The nanobody covered a patch of strands and loops on a bacterial cupin type-2 domain-containing protein. Much of this surface was nonpolar, with isoleucine, proline, methionine, valine and leucine side chains, but it also held charged residues, including a glutamate and a lysine near one another.

Target sequence: MFIFHKETTLEDLGNGVTRRILAHDGKMMAVEVNFEQGAIGPMHNHPHEQLTYVLSGEFEFTIGEEKHVVRAGDTLYKRPNIMHGCVCLKPGTLLDTFTPVREDFLKA

Starting nanobody: DVQLQESGGGLVQAGGSLRLSCAASGSDSKIYHRGWWRQAPGKEREFVARIDDDGDTFLADSVKGRFTISIDSAENTLALQMNRLKPEDTAVYYCFADAGKLYWGQGTQVTVSS

Co-folded model of the target and the binder:
């Protein structure tokens, strides 16, 4: 399966955050999330395992009780149900990958 | 759900000061981040300031050195102290809170006259 970026849909989540659902099949999902300065990925948890690769920009992430500033090339692992969130310090983009698929993103 | 109520907006001369307040009510949820965005006429909303639940603060470059964000945890009240105001600071200021979802106030008008 090939998913071409220009054929994906940019979804405005509001408050300086946009999202593109990328490839997803079987047990895996890739999602692009774009942030303006100061925009927030709210603190939350979910049962899905998640890897995040920072494509560009600068973010302060909280994962459980750890807080770190991350930049392009950095990766983050979020175990199932760990509380996590971020704030964007410099505009940028995250590649989020999930297992299993975030079916909640596909409804609507 | 968190309910947010801003106050303290108004008209002020350039070089003057205002203090905005934001009261939070209506939820038992933990608030992880609080802050302010603003929207000037004909412009997109922009980030102004944020304070985290550990007390760390972050300000937009356009307001650094002039604005201070603080929280009175005893009163559960967010404040934005705005000093040396410029006409460019004229906007509707919106309070926000992250409690697992982003909540917004209705906004308060700040007008800076030259």
């Amino acid at each position: 399966m090939f998913i071409f970026h220009k054929e994906t849909t940019l979804e405005d989540l509001g408050n300086g955050v946009t999202r593109r659902i990328l490839a997803h099949d079987g047990k895996m999902m890739a999602v692009e999330v774009n942030f303006e300065q100061g925009a927030i990925g709210p603190m939350h948890n979910h049962p899905h395992e998640q890897l995040t690769y920072v494509l560009s920009g600068e973010f302060e992430f909280t994962i459980g009780e750890e807080k770190h500033v991350v930049r392009a090339g950095d990766t983050l692992y979020k175990r199932p149900n760990i509380m996590h969130g971020c704030v964007c310090l410099k505009p940028g983009t995250l590649l989020d990958t999930f297992t299993p698929v975030r079916e909640d993103f596909l409804k609507a | 759900d968190v309910q947010l109520q801003e106050s303290g907006g108004g008209l002020v001369q350039a070089g003057g000061s205002l203090r905005l307040s934001c009261a939070a009510s209506g939820s038992d949820s933990k608030i992880y981040h609080r802050g302010w965005w603003r929207q000037a006429p004909g412009k997109e909303r922009e980030f102004v300031a944020r304070i985290d639940d550990d007390g760390d603060t972050f300000l937009a470059d356009s307001v650094k050195g002039r604005f201070t964000i603080s929280i009175d945890s005893a009163e559960n009240t967010l404040a934005l102290q705005m000093n040396r105001l410029k006409p460019e600071d004229t906007a509707v200021y919106y309070c926000f809170a992250d409690a697992g979802k982003l909540y917004w106030g209705q906004g308060t008008q700040v007008t800076v006259s030259s």

At the start, CDR3 lay against the target's Asn15, Ile40, Pro42 and Met43, and CDR1 touched Ile40, Met43 and Val87. CDR2 faced target residues Glu60, Lys67, Val87 and Leu89, while aromatic framework residues covered the target's Asn15 and Gln37 to Ala39. Numbering runs sequentially along each chain and follows no antibody scheme.

All structures and shifts in binding here were computed, and none was measured. Each trial altered the baseline, meaning the best design up to that point, and was compared with it.

## Trial 1: Valine at 98

The change p.Asp98Val replaced a CDR3 aspartate that rested against the target's Ile40 and Pro42 and hydrogen-bonded to the backbone of Met43. The variant ranked far lower and could not be placed reliably on the target. Valine's side chain cannot form hydrogen bonds, so the loop may have lost an anchor.

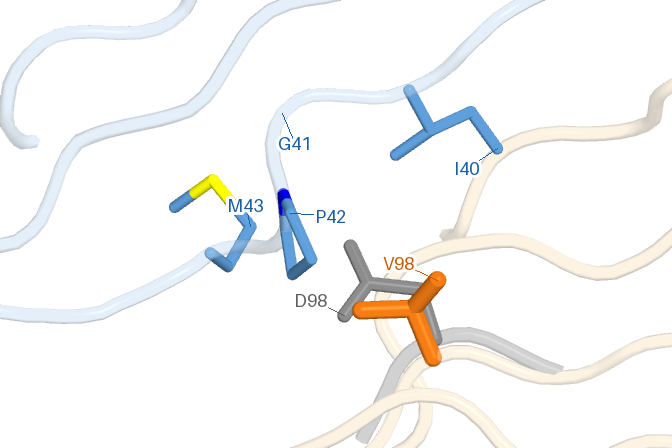
The p.Asp98Val variant laid onto the baseline pose near Ile40, Gly41, Pro42 and Met43, with the old side chain gray, the new one orange and target residues blue. Dashes in these pictures mark polar contacts in a single prediction; a bond that most other predictions lack is treated as absent in the text.

## Trial 2: Arginine at 56

In CDR2, p.Asp56Arg reversed a negative charge that sat close to the target's Glu60. This was predicted to be advantageous, and the variant became the baseline. Arg56 formed a salt bridge with Glu60, although it also approached the target's positive Lys67, which lost its bridge to binder Asp52. Relief of the repulsion between neighboring acids probably outweighed those costs.

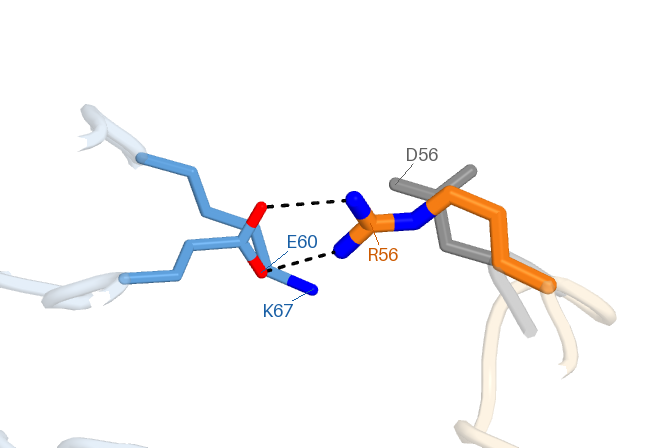
The change p.Asp56Arg with target residues Glu60 and Lys67.

## Trial 3: Valine at 54

Asp54 of CDR2 held a salt bridge to the target's Lys67, and p.Asp54Val removed its charge. The change was expected to reduce affinity and was dropped. Val54 found no lasting partner on the target. Binder Asp52 regained its bridge to Lys67, but that apparently did not compensate in this design.

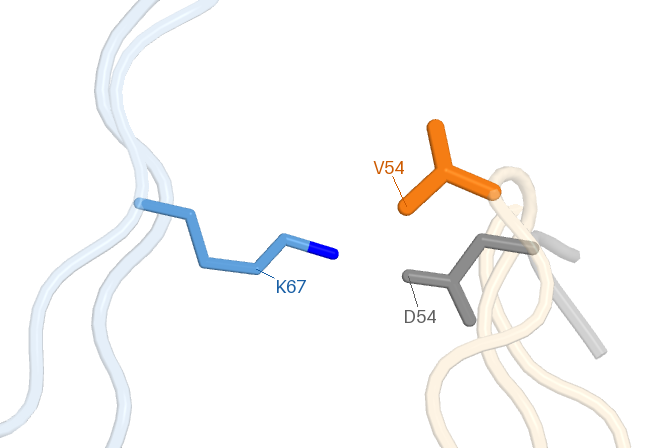
The change p.Asp54Val beside the target's Lys67.

## Trial 4: Tyrosine at 102

With p.Leu102Tyr, an aromatic residue replaced the CDR3 leucine that touched the target's Asn15, Ile40 and Pro42. The design ranked lower, so leucine stayed. No dependable binding geometry emerged; the longer, more rigid tyrosine may have fitted poorly among those neighbors.

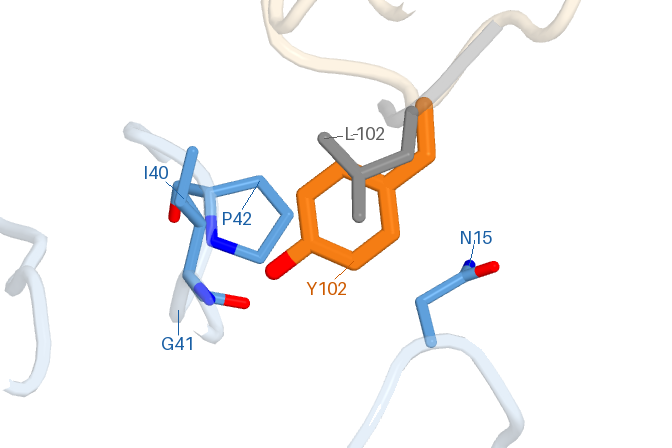
The p.Leu102Tyr variant overlaid on the baseline pose, with target residues Asn15, Ile40, Gly41 and Pro42.

## Trial 5: Lysine at 52, glutamate at 54

This trial paired p.Asp52Lys with p.Asp54Glu in CDR2. Asp52 had been near the target's like-charged Glu60, and Asp54 had bridged to its Lys67. Together the changes were predicted to be severely damaging, and neither was kept. The complex was too uncertain to interpret. A new lysine near Lys67 could have been repelled, but the two effects could not be separated.

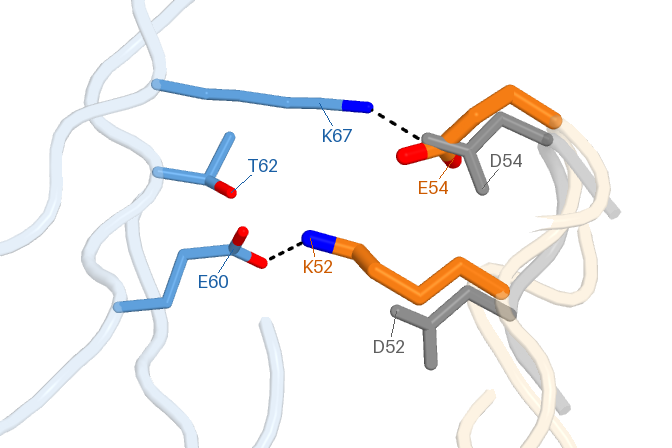
The changes p.Asp52Lys and p.Asp54Glu with target residues Glu60, Thr62 and Lys67.

## Trial 6: Isoleucine at 100

Gly100 in CDR3 only grazed the target's Pro42 and Met43, and p.Gly100Ile gave it a branched, nonpolar side chain. The variant ranked lower and was set aside. Ile100 brushed the same residues and the target's Met83 without settling against them. The loop may have given up glycine's backbone freedom for little in return.

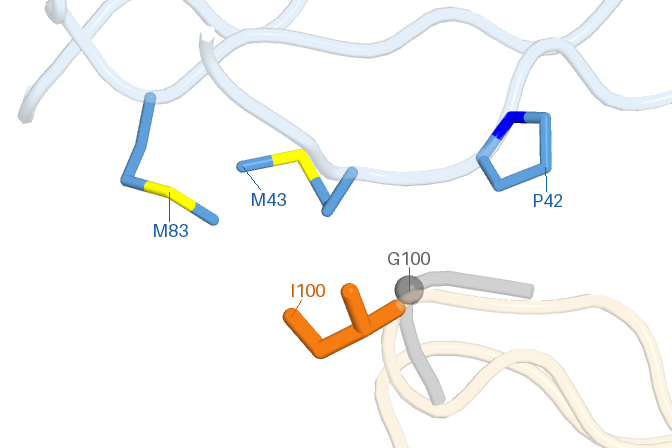
The change p.Gly100Ile near target residues Pro42, Met43 and Met83.

## Trial 7: Lysine at 54, glutamate at 98

Here p.Asp54Lys reversed the charge paired with the target's Lys67, while p.Asp98Glu lengthened the acid that, in this baseline, touched target Pro42 and bonded to the Met43 backbone. The pair was expected to enhance affinity greatly, and both changes entered the baseline.

Glu98 kept the aspartate's contacts and also reached the target's Ile40, whereas Lys54 made no consistent contact. Binder Asp52 recovered its salt bridge to Lys67, Arg56 lost its bridge to target Glu60 and leaned against Lys67, and Leu102 came away from target Pro42. Glutamate's extra methylene plausibly improved packing while preserving the hydrogen bond, but neither change was tested alone.

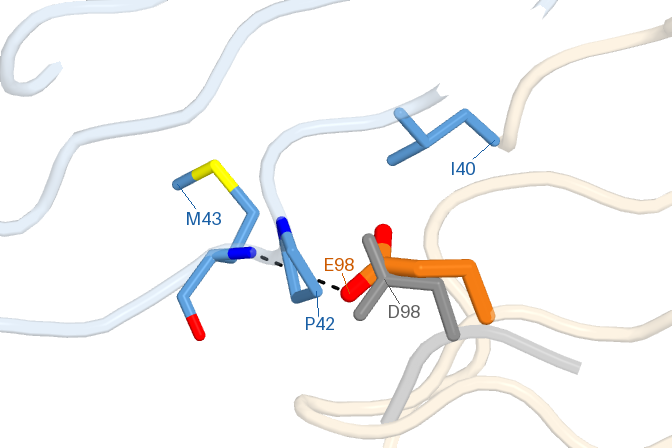
The change p.Asp98Glu with target residues Ile40, Pro42 and Met43.

## Trial 8: Leucine at 98

Next, p.Glu98Leu put a hydrocarbon side chain where glutamate had contacted the target's Ile40, Pro42 and Met43 backbone. The design ranked far lower, and Glu98 was retained. The variant's position on the target was unresolved. As with valine, nonpolar bulk seemed a poor substitute for a hydrogen bond acceptor.

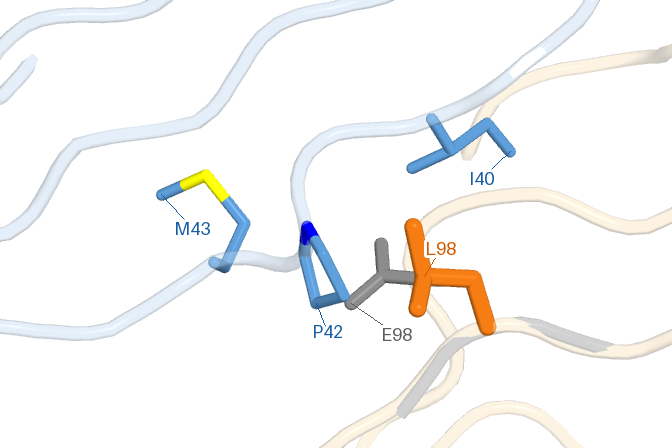
The p.Glu98Leu variant laid onto the baseline pose beside target residues Ile40, Pro42 and Met43.

## Trial 9: Proline at 33

In CDR1, p.His33Pro replaced a histidine nestled against the target's Ile40 and Val87. A large reduction in affinity was expected, so the baseline stood. The prediction gave no trustworthy arrangement of the two proteins. Proline removes the imidazole ring and restricts the backbone, and either effect could have mattered.

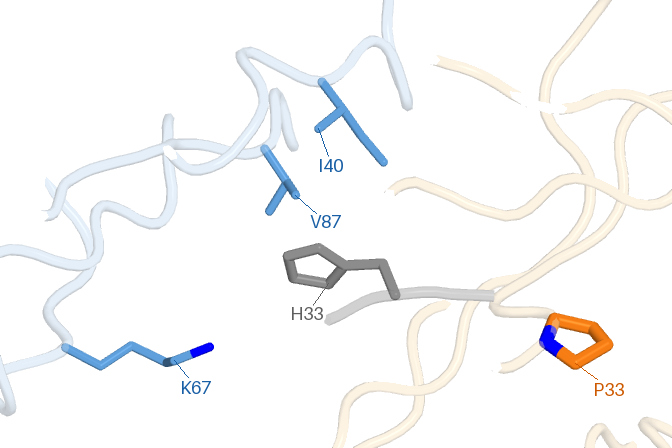
The p.His33Pro variant superimposed on the baseline pose, with target residues Ile40, Lys67 and Val87.

## Trial 10: Phenylalanine at 56

Binder Arg56 lay against the target's Lys67, which carried the same charge, and p.Arg56Phe exchanged it for a neutral ring. This variant ranked higher and took over as the baseline. Phe56 had no persistent contact with the target, while binder Arg50 now sat near Lys67. The gain may have come from removing a charge, since aspartate and arginine at 56 had each met a like-charged neighbor.

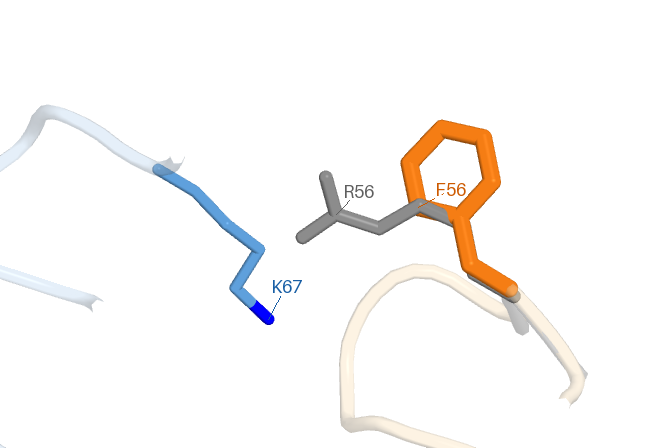
The change p.Arg56Phe beside the target's Lys67.

## Trial 11: Glycine at 101

The change p.Lys101Gly removed a CDR3 side chain at a position that only skimmed the target's Pro42. It was predicted to be damaging and was not adopted. Gly101 touched Pro42 just as lightly, so the contacts did not explain the result. A second consecutive glycine might have made the loop too flexible.

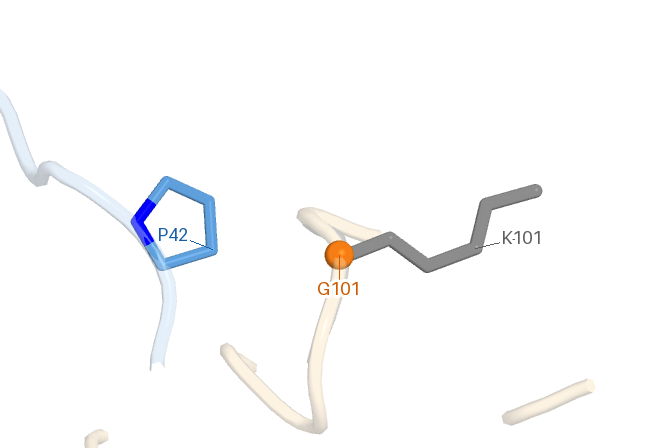
The change p.Lys101Gly near the target's Pro42.

## Trial 12: Asparagine at 100

A polar side chain was introduced by p.Gly100Asn, where glycine made glancing contact with the target's Pro42 and Met43. The design ranked far lower, leaving glycine in place. Asn100 made the same faint contacts, while binder Phe58 parted from target Gln37 and binder Arg50 was no longer near Lys67. These shifts did not clearly account for so large a drop. Taken with the isoleucine result, it suggested that the loop's shape depended on glycine.

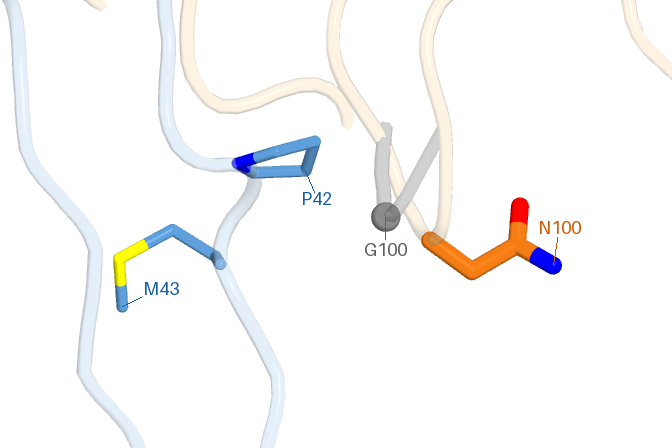
The change p.Gly100Asn with target residues Pro42 and Met43.

## Trial 13: Isoleucine at 98

With p.Glu98Ile, a branched hydrocarbon replaced the acid that lay on the target's Ile40 and Pro42 and bonded to its Met43 backbone. This was expected to reduce affinity sharply and was discarded. No reliable complex was obtained. Isoleucine, like valine and leucine, had no side-chain group to accept that hydrogen bond, which was the likely common problem.

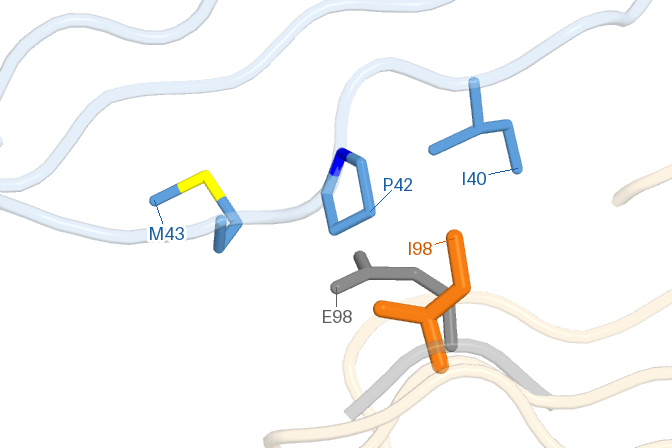
The p.Glu98Ile variant overlaid on the baseline pose near target residues Ile40, Pro42 and Met43.

## Trial 14: Methionine at 96 and 98

Two CDR3 changes came together, p.Phe96Met and p.Glu98Met. Both old residues touched the target's Ile40, and Glu98 also engaged Pro42 and the Met43 backbone. The combination was predicted to be highly damaging and went no further. Its placement on the target was uncertain. Loss of the acid fitted the earlier pattern at 98, although loss of the aromatic ring could also have contributed.

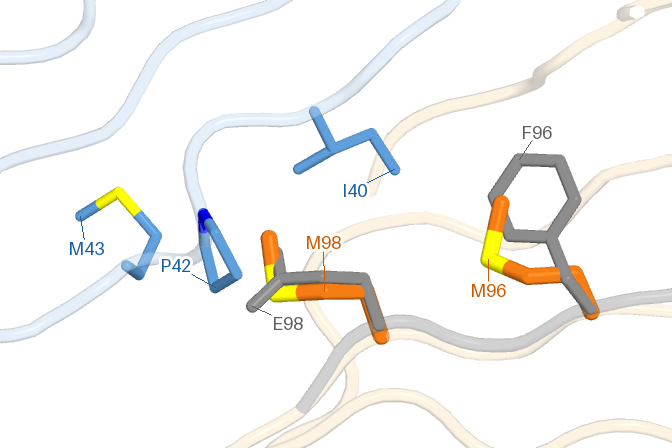
The changes p.Phe96Met and p.Glu98Met with target residues Ile40, Pro42 and Met43.

## Trial 15: Tyrosine at 52

Binder Asp52 formed a salt bridge with the target's Lys67 while lying near Glu60, and p.Asp52Tyr made it large and neutral. The variant ranked far lower, so aspartate remained. With no credible bound structure to inspect, the missing charge and the added bulk were both possible causes.

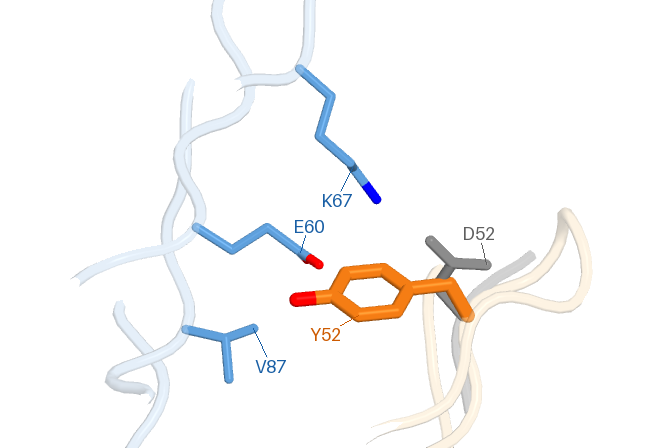
The p.Asp52Tyr variant laid onto the baseline pose, with target residues Glu60, Lys67 and Val87.

## Trial 16: Tyrosine at 50, glutamine at 52

The changes p.Arg50Tyr and p.Asp52Gln neutralized a pair of CDR2 charges. Arg50 had bridged to target Glu60 and Asp52 to target Lys67, each also lying near the other's partner. The result was expected to reduce affinity substantially, and the baseline was kept.

Tyr50 rested on the target's Val87 and Leu89, and Gln52 hydrogen-bonded to Glu60 and touched Lys67. Binder Phe56 also met Glu60. Elsewhere, the binder's Trp37 and Phe58 lost contact with target Ala39 and Gln37, respectively, and its Glu44 was no longer near target Glu36. The new contacts apparently could not replace the salt bridges and lost packing, though neither change could be blamed alone.

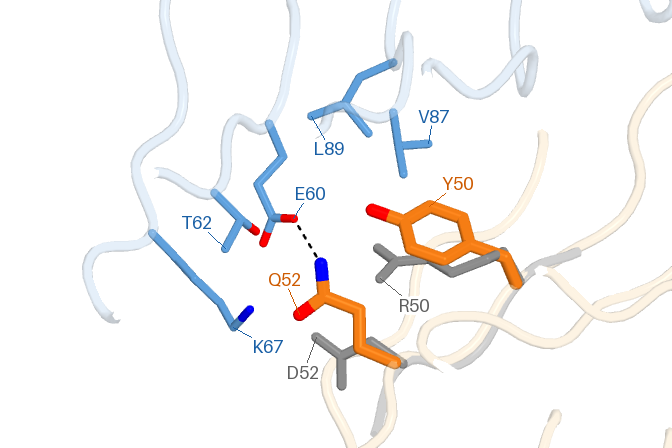
The changes p.Arg50Tyr and p.Asp52Gln among target residues Glu60, Thr62, Lys67, Val87 and Leu89.

## Trial 17: Leucine at 96, aspartate at 98

Both p.Phe96Leu and p.Glu98Asp shortened side chains that lay against the target's Ile40, with Glu98 also contacting Pro42 and the Met43 backbone. This design ranked far lower and was not carried forward. Asp98 preserved the glutamate's contacts, but Leu96 scarcely reached Ile40. Binder Leu102 gained contact with Ile40 and Pro42, and Arg50 left the vicinity of target Lys67. Poorer coverage of Ile40 from position 96 was a plausible cause, but the shorter acid may have shared responsibility.

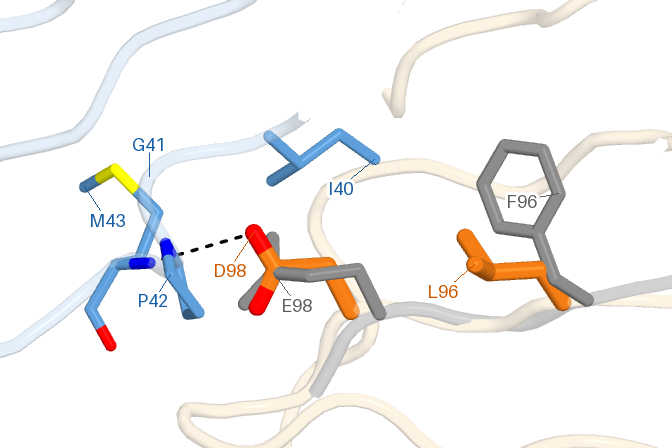
The changes p.Phe96Leu and p.Glu98Asp with target residues Ile40, Gly41, Pro42 and Met43.

## Trial 18: Tryptophan at 32

In CDR1, p.Tyr32Trp enlarged the aromatic residue lying on the target's Met43. It was predicted to be tolerated, ranking about level with the baseline, which stayed as it was. Trp32 still rested on Met43, while binder Trp37 lost contact with target Ala39. Either ring seemed able to cover the methionine.

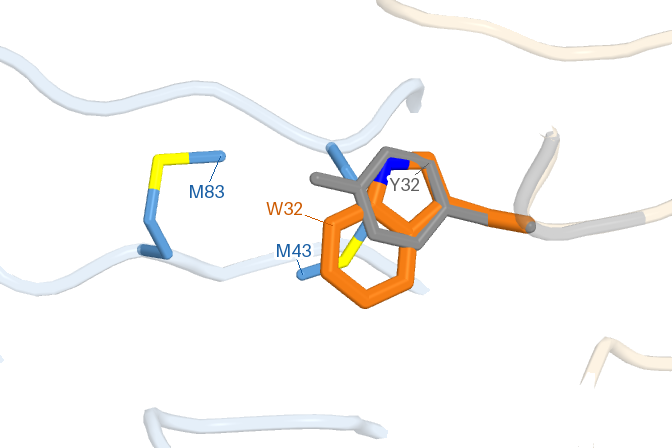
The change p.Tyr32Trp near target residues Met43 and Met83.

## Trial 19: Valine at 52

The change p.Asp52Val put a compact nonpolar residue in place of the acid that sat near target Glu60 and bridged to Lys67. It was predicted to be very damaging and was rejected. The bound arrangement could not be established. Since small valine and large tyrosine both fared badly, loss of the carboxylate was a likelier explanation than size alone.

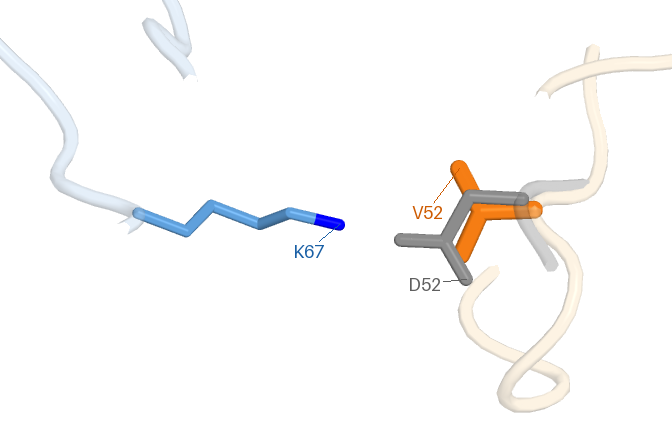
The change p.Asp52Val beside the target's Lys67.

## The resulting design

The best design overall was the baseline set in trial 10. It differed from the start by p.Asp54Lys, p.Asp56Phe and p.Asp98Glu, ranked far higher, and had a confidently predicted interface.

Final nanobody: DVQLQESGGGLVQAGGSLRLSCAASGSDSKIYHRGWWRQAPGKEREFVARIDDKGFTFLADSVKGRFTISIDSAENTLALQMNRLKPEDTAVYYCFAEAGKLYWGQGTQVTVSS

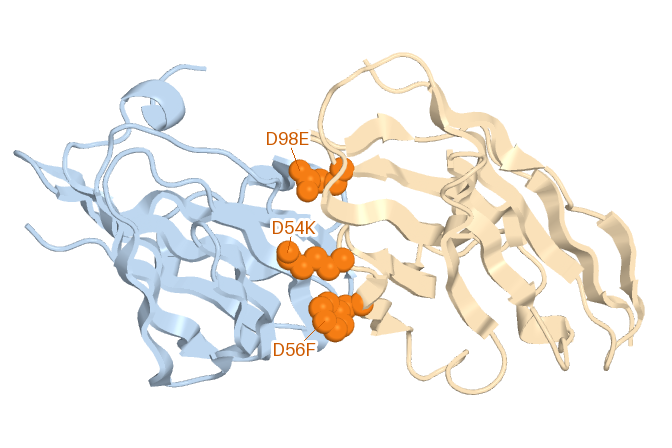
The whole final complex, with the target pale blue, the binder pale orange and side chains that differ from the start as orange spheres.

## What the predictions favored

The predictions favored an acid at binder position 98, able to hydrogen-bond to the target's Met43 backbone while lying against Ile40 and Pro42. The best design used glutamate. Around it, His33 and Phe96 covered target Ile40, and tyrosine or tryptophan at 32 covered Met43. Binder Leu102 and Trp104 met the target's Asn15, while Trp37, Phe47 and Phe58 covered its Gln37 to Ala39 stretch and Leu89. Those last four aromatic residues were never varied.

Opposite the target's Glu60 and Lys67, the preferred arrangement was a complementary pair, Arg50 and Asp52, with the clearer evidence for the aspartate. Neutral phenylalanine was favored at 56. Lysine at 54 belonged to the best design, but its own contribution remained unknown, and valine there ranked below aspartate.

The predictions argued against nonpolar residues at 98, loss of the acid at 52, proline at 33 and tyrosine at 102. They also favored keeping Gly100 and Lys101, which hardly touched the target but may have helped CDR3 hold its shape.